The target is a DUF2147 domain-containing protein from Bacteroidota, and the starting design is a 65-residue minibinder with three helices.

Target sequence: MKRYLILLLVVFASTATRAQNHADKIIGVWLNEEKTTKIEIFKNGSSYSGKVIWLAQLNDVNGNPRLDKNNPDPDKRNQKILGLTIITGLKYSKNKWSGGSIYGPNRGQYANCSLILKSSGELQITVTKGVFSETKIWTKI

Starting design: MELTDEELLEFAGTIVKSLLGEDYLKEFQKENGSVLGDFADDDKEKSDKELAEIMAEFIKRKLAQ

Backbone model:
């Protein structure tokens, strides 16, 4: 009885460790498909988040740092886009990171997102908003 | 209707899906490019209003076939 319980706990712990090691493979810096933004994916508690760490266009047409001026929350409209956390809530299961939210500061809009890490090492991001669903490819930097 | 441009585009897309089918939404996106853009930092070519207008014409064309 006790020997089988110990063996079951070891098997469970080994399986959980292997799944967690794969889940962490998205941690790092990714360049979006349009090559306009670098996103750092990091672990935030039990989920994964992404923040803007680089912009091809750092400044607006007036030479000022670009601001989150279209944010639905008026109190956030003076925050810079650089450094902004735009992806939250991704959770790993069955080779997919799902349940995430992505924020687009240019339009001030949120959508749902999920990720698949391709065997090529590319990150496939699927964005869903209402009836529309689109897939983009991000590359590891 | 007093819909925002975003709501109008969503409404048009719902009509395509309901009347024509999911494959026609994919066909629309192939013809007209990304509807959602790149949320990280997008330079979306067409506004939501413009896309909604194009989608209305797309629906008209497909119903005439």
């Amino acid at each position: 009885m006790k020997r089988y319980l110990i063996l079951l706990l070891v098997v469970f712990a080994s399986t959980a460790t292997r799944a967690q090691n794969h889940a962490d493979k998205i941690i790092g810096v990714w360049l979006n498909e349009e090559k306009t933004t670098k996103i750092e994916i990091f672990k935030n508690g039990s989920s994964y988040s992404g923040k803007v760490i680089w912009l091809a266009q750092l400044n607006d047409v007036n030479g000022n740092p670009r601001l989150d001026k279209n944010n639905p929350d008026p109190d956030k409209r003076n925050q810079k886009i650089l450094g902004l956390t735009i992806i939250t809530g991704l959770k790993y299961s069955k080779n997919k990171w799902s349940g995430g939210s992505i924020y687009g500061p240019n339009r001030g809009q949120y959508a749902n997102c999920s990720l698949i890490l391709k065997s090529s090492g590319e990150l496939q991001i699927t964005v869903t908003k209402g009836v529309f669903s689109e897939t983009k490819i991000w590359t590891k930097i | 209707m007093e819909l925002t441009d975003e709501e109008l585009l969503e409404f048009a897309g719902t009509i395509v899906k309901s009347l024509l089918g999911e494959d026609y939404l994919k066909e629309f996106q192939k013809e007209n490019g990304s509807v959602l853009g790149d949320f990280a930092d997008d330079d979306k070519e067409k506004s939501d209003k413009e896309l909604a207008e194009i989608m209305a014409e797309f629906i008209k064309r497909k119903l005439a076939q």

The loop between the binder's second and third helices makes most of the contacts. Its Val35 and Leu36 form backbone hydrogen bonds with target Glu134 and join binder Leu9, Leu25 and Met55 around target Phe132. Binder Phe39 lies against a patch that includes target Ile102, Tyr103, Ala111 and Val127, while binder Glu6 and Asp41 form salt bridges with target Lys129 and Arg66, respectively.

All structures and outcomes here are computed rather than measured, so real binding may differ.

## Trial 1: E10L + L36F

With E10L + L36F, the design is predicted to bind worse. Binder Leu10 trades the glutamate's hydrogen bond to the target Val131 backbone for contact with target Lys129 and Phe132. Binder Phe36 covers more surface than leucine but loses the backbone hydrogen bonds to target Arg107 and Glu134. Either loss could contribute.

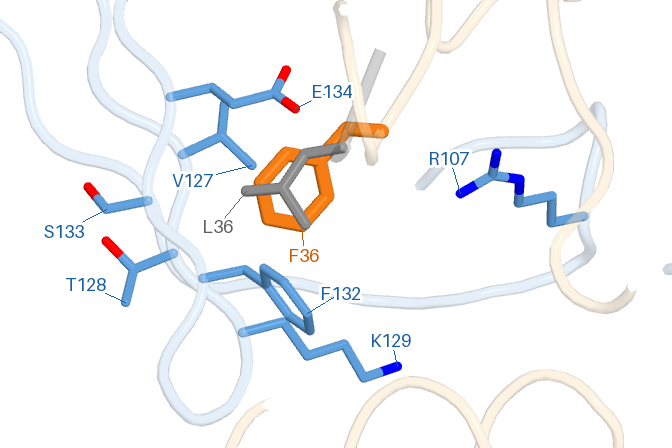
L36F, with the old side chain gray, the new one orange and target residues, including Arg107, Phe132 and Glu134, blue. Each close-up shows one of several predicted models, with close polar atoms joined by dashes; the text goes by what most predictions agree on, which may be fewer bonds.

## Trial 2: K17D

K17D is predicted to bind about as well as the start. In the first helix, aspartate rests against target Val131, which lysine only grazed, while binder Glu10 loses its packing there. Neither charge has a target partner, which may explain the indifference.

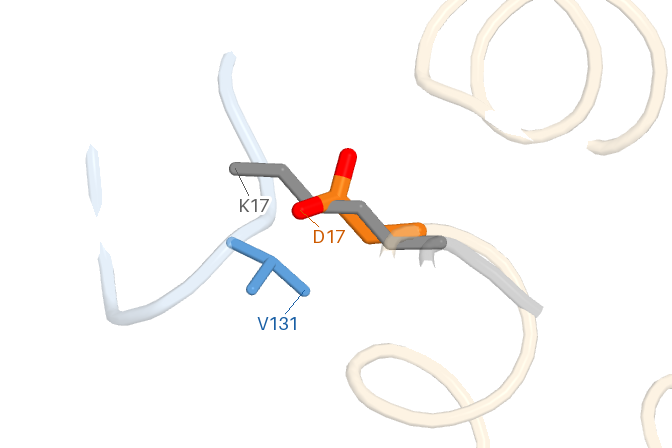
K17D beside target Val131.

## Trial 3: E10L + A40D

Predicted binding is essentially unchanged by E10L + A40D. Binder Leu10 again shifts toward target Lys129 and Phe132, and Asp40 only brushes target Thr37, where alanine sat snugly. The Glu10 hydrogen bond thus appears dispensable, unless the changes offset each other.

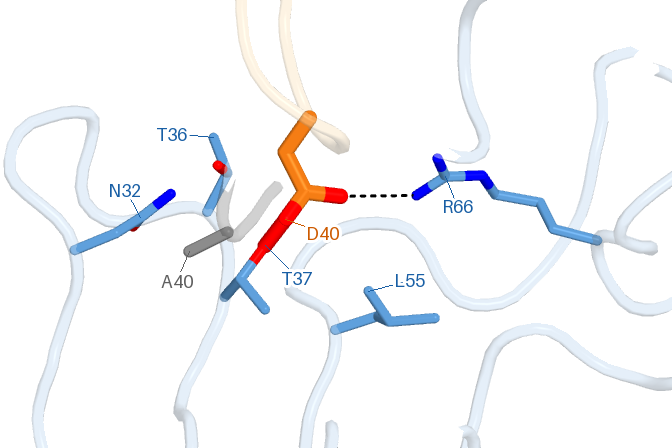
A40D near target Asn32, Thr36 and Thr37, with the old binder overlaid on the new pose.

## Trial 4: V35H

The V35H variant is predicted to bind far worse, and cannot be placed reliably on the target. Valine lay against target Phe132 while its backbone bonded to target Glu134. A larger, more polar ring may not fit this arrangement.

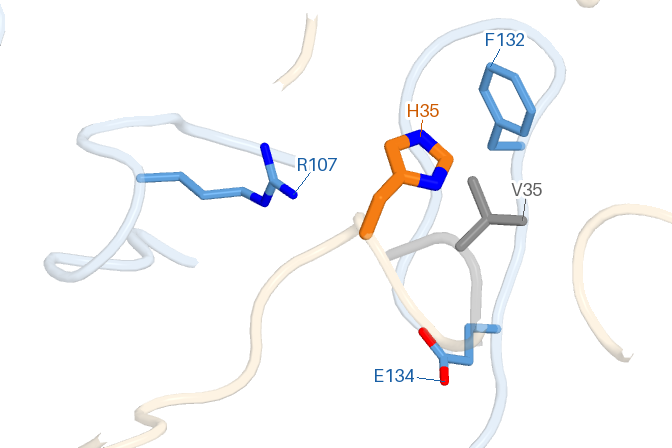
V35H with target Arg107, Phe132 and Glu134.

## Trial 5: F39I

F39I makes little difference to predicted binding. Of the broad target patch under phenylalanine, isoleucine reaches only Ile102. The contacts do not explain why so much packing can be lost at so little cost.

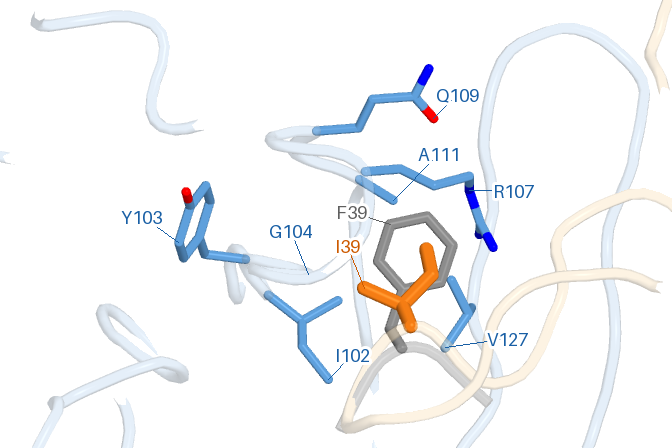
F39I with target Ile102, Tyr103, Ala111 and Val127.

## Trial 6: L36E

L36E is predicted to bind far worse, and no dependable pose emerges. Leucine packed against target Val127, Phe132 and Glu134. Glutamate would probably bury a charge against nonpolar groups and beside another acid.

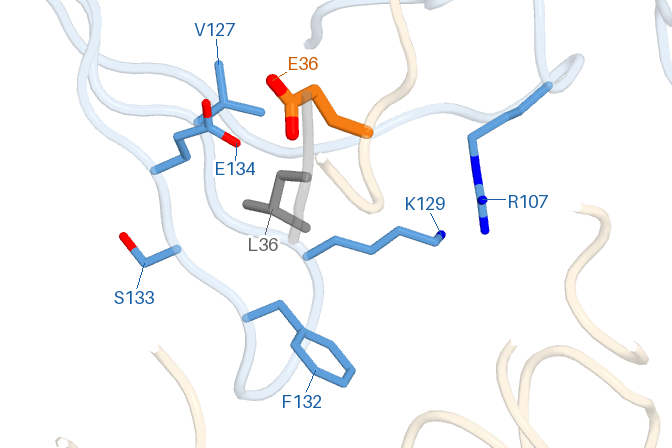
L36E with target Val127, Phe132 and Glu134.

## Trial 7: L51N

With L51N, the design is predicted to bind better and becomes the current lead. Neither side chain at this third-helix position holds a steady target contact. Elsewhere, binder Asp38 gains hydrogen bonds to target Trp138 and the Glu33 backbone, and binder Glu45 gains a salt bridge with target Arg107. The benefit is probably indirect, perhaps through the way the loop settles.

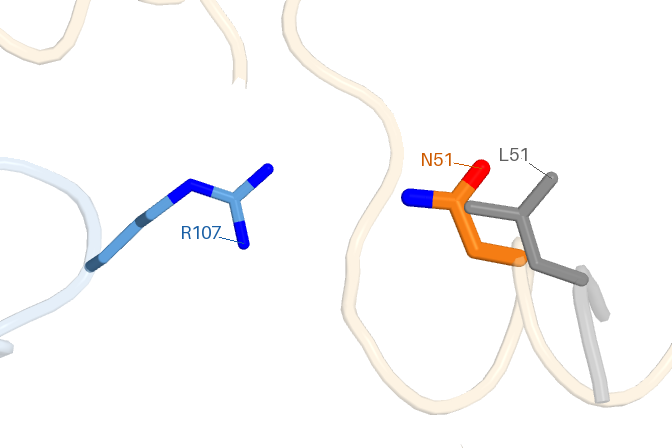
L51N near target Arg107.

## Trial 8: L36Q

L36Q is predicted to bind worse than the current lead. Glutamine keeps the backbone hydrogen bonds but no longer packs against target Val127 or Glu134, and binder Asp38 loses its bond to target Glu33. Even an uncharged polar side chain seems poorly suited to this spot.

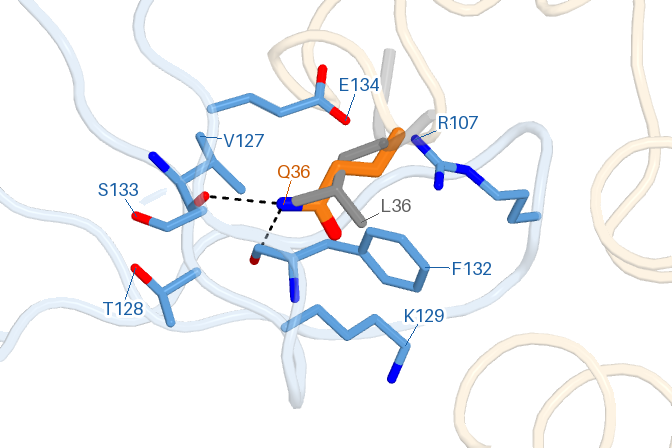
L36Q with target Val127, Lys129, Phe132 and Glu134.

## Trial 9: L36F + D41M

The pair L36F + D41M is also predicted to bind worse. Binder Phe36 reproduces the contacts of leucine, while Met41 reaches target Thr37, Leu55, Ile81 and Pro105 from a position that had only glancing contact. Binder Asp38 loses its hydrogen bonds to target Glu33 and Trp138, which may outweigh the added packing.

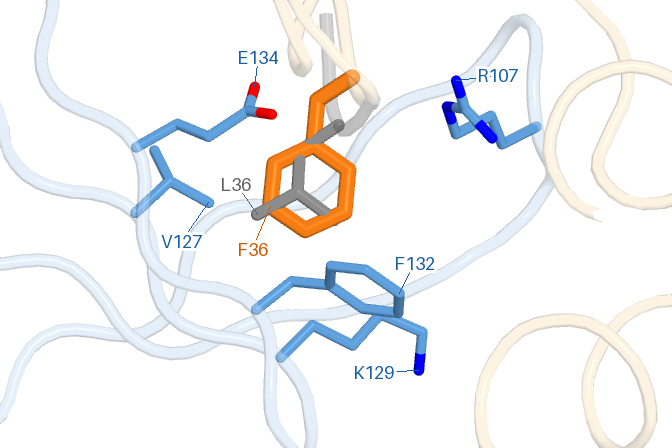
L36F with target Arg107, Val127, Lys129 and Phe132.

## Trial 10: V16L + L36F

The design carrying V16L + L36F is predicted to bind better, and both changes join L51N in the current lead. Binder Phe36 gives up target Val127 and packs against Arg107, whose flat charged group can suit an aromatic ring. It keeps its contacts with target Lys129 and Phe132 and its backbone bond to Glu134.

Binder Leu16, like the valine it replaces, has no steady target contact and may act within the binder. Neither change is tested alone, so the credit cannot be divided.

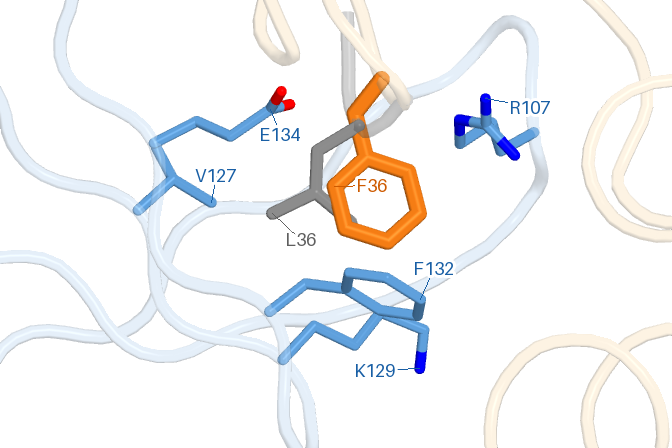
L36F with target Arg107, Lys129, Phe132 and Glu134.

## Trial 11: E45Q

E45Q is predicted to bind far worse than the current lead. The loop's salt bridge with target Arg107 gives way to simple contact with target Asn106, and binder Phe36 also leaves the arginine. Glutamine is nearly the same size as glutamate, so the missing charge is the likely cause.

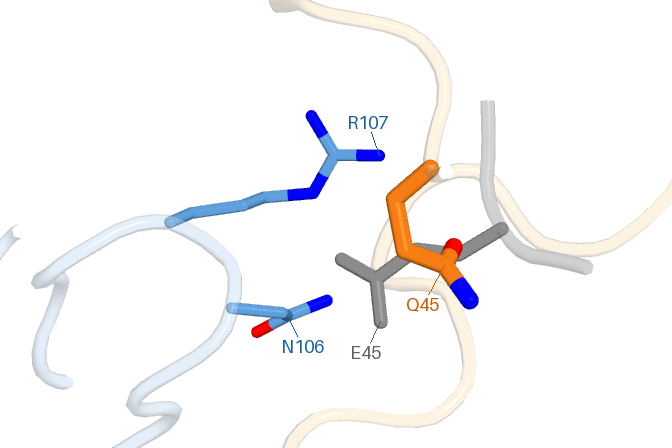
E45Q with target Asn106 and Arg107.

## Trial 12: N51H

After N51H, the design is predicted to bind far worse. Histidine, like asparagine, only skims target Arg107, so direct contacts offer little explanation. Binder Phe36 loses its packing on that arginine and binder Tyr24 its hydrogen bond to the target Val131 backbone, again suggesting an indirect effect.

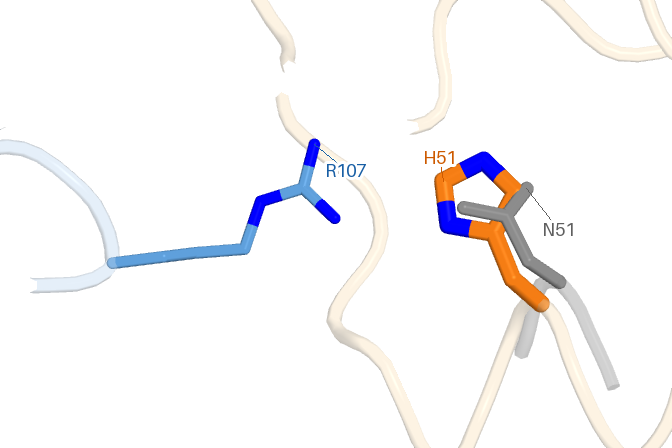
N51H near target Arg107.

## Trial 13: D48V + N51S

Together, D48V + N51S are predicted to bind far worse. Binder Val48 cannot make the aspartate's salt bridge with target Arg107 or its hydrogen bond to target Gln109. Binder Ser51 gains a hydrogen bond to the arginine, but Asp38 loses its bonds to target Glu33 and Trp138. Losing the charge pair is a plausible cause, though position 51 is itself sensitive.

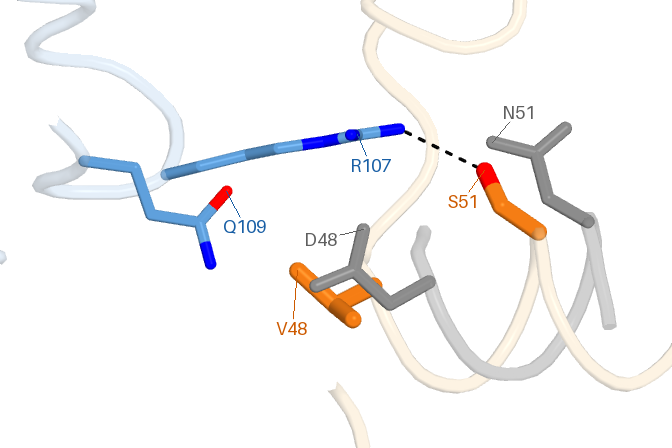
D48V + N51S with target Arg107 and Gln109.

## Trial 14: V35Y + G37E

V35Y + G37E is predicted to bind far worse, leaving the binder's placement uncertain. Tyrosine may crowd the valine's site against target Phe132. Replacing binder Gly37 also restricts the backbone and could put an acid near target Glu134, so either change may be responsible.

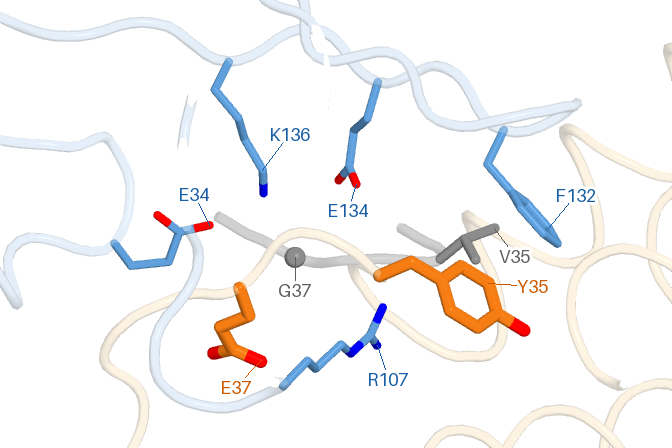
V35Y + G37E with target Phe132, Glu134 and Lys136.

## Trial 15: V35P + D38F

With V35P + D38F, the binder is predicted to bind far worse. Its pose shifts, and Pro35, which lacks an amide hydrogen, keeps contact with target Phe132 but loses the backbone bonds to target Arg107 and Glu134. Binder Phe38 abandons the aspartate's polar partners for the target patch that Phe39 covers in the current lead, suggesting a loop that has slipped out of register.

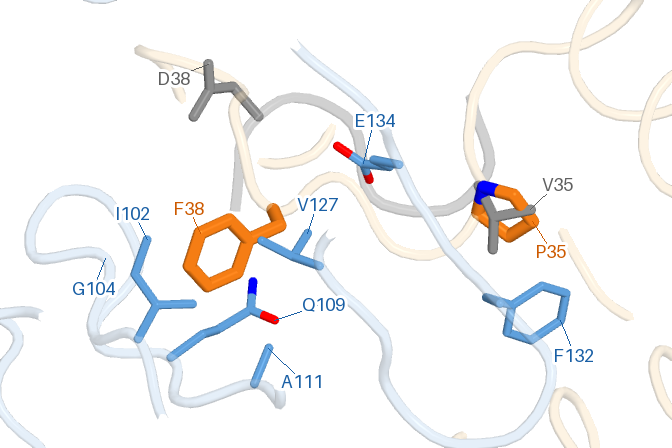
V35P + D38F with target Ile102, Val127, Phe132 and Glu134, with the old binder overlaid on the new pose.

## Trial 16: E6F + F36Y

The combination E6F + F36Y is predicted to bind far worse. Binder Phe6 packs against target Gln109 and Lys129 but cannot form the glutamate's salt bridge. Binder Tyr36 adds a hydroxyl and exchanges packing on target Arg107 for a backbone bond to it. Both changes may contribute.

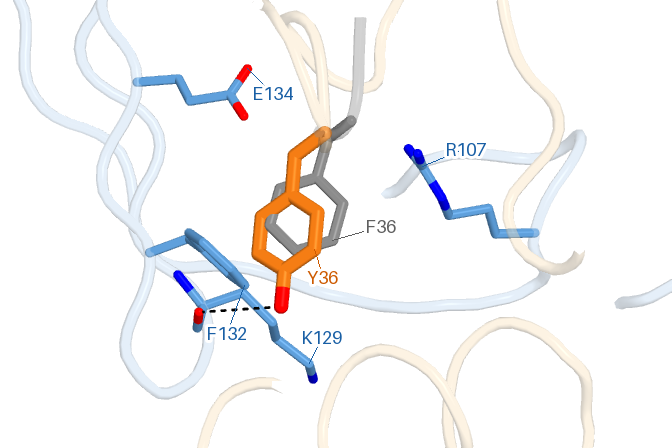
F36Y with target Arg107, Lys129, Phe132 and Glu134.

## Trial 17: E6M

E6M is predicted to bind worse. Methionine touches target Lys129 without pairing with its charge, and binder Phe39 loses contact with that lysine. As with Phe6, nonpolar contact seems a poor substitute for the salt bridge.

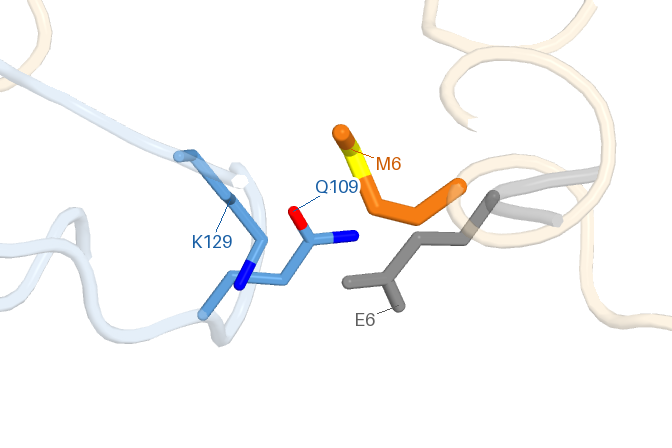
E6M with target Gln109 and Lys129.

## The best design and what the target favors

The best design comes from trial 10, carries V16L + L36F + L51N and is predicted to bind far better than the start, with a confidently modelled interface.

Final design: MELTDEELLEFAGTILKSLLGEDYLKEFQKENGSVFGDFADDDKEKSDKENAEIMAEFIKRKLAQ

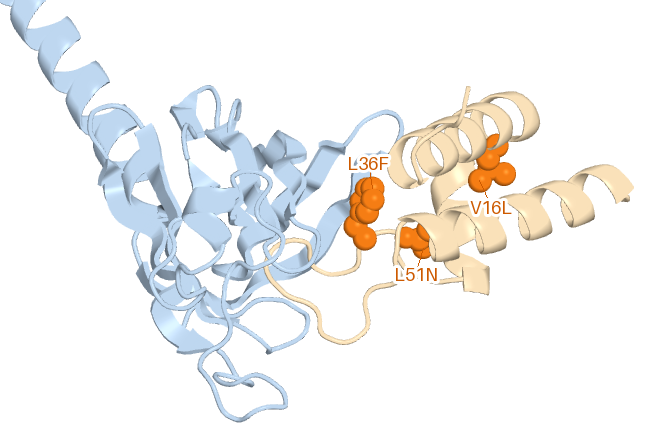
The final complex, with the target pale blue, the binder pale orange and side chains that differ from the start as orange spheres.

The predictions favor a loop whose backbone bonds to target Glu134 and Arg107, with nonpolar side chains around target Phe132. Binder position 35 does best with compact valine, and position 36 with leucine or, alongside Leu16, phenylalanine. Position 39 covers a broad target patch but tolerates isoleucine, at least in the starting design.

Around this core, the predictions favor acids: binder Glu6 for target Lys129, and binder Glu45 and probably Asp48 for target Arg107. The hydrogen bonds from binder Asp38 to target Glu33 and Trp138 accompany the improved designs. Asparagine is the best residue tried at binder position 51, despite minimal contact.

The predictions argue against polar or charged side chains at binder position 36, against neutralizing the acids that face target Lys129 and Arg107, and against histidine at positions 35 and 51. Tyrosine and proline at position 35 are also suspect, although each is tested only alongside another change.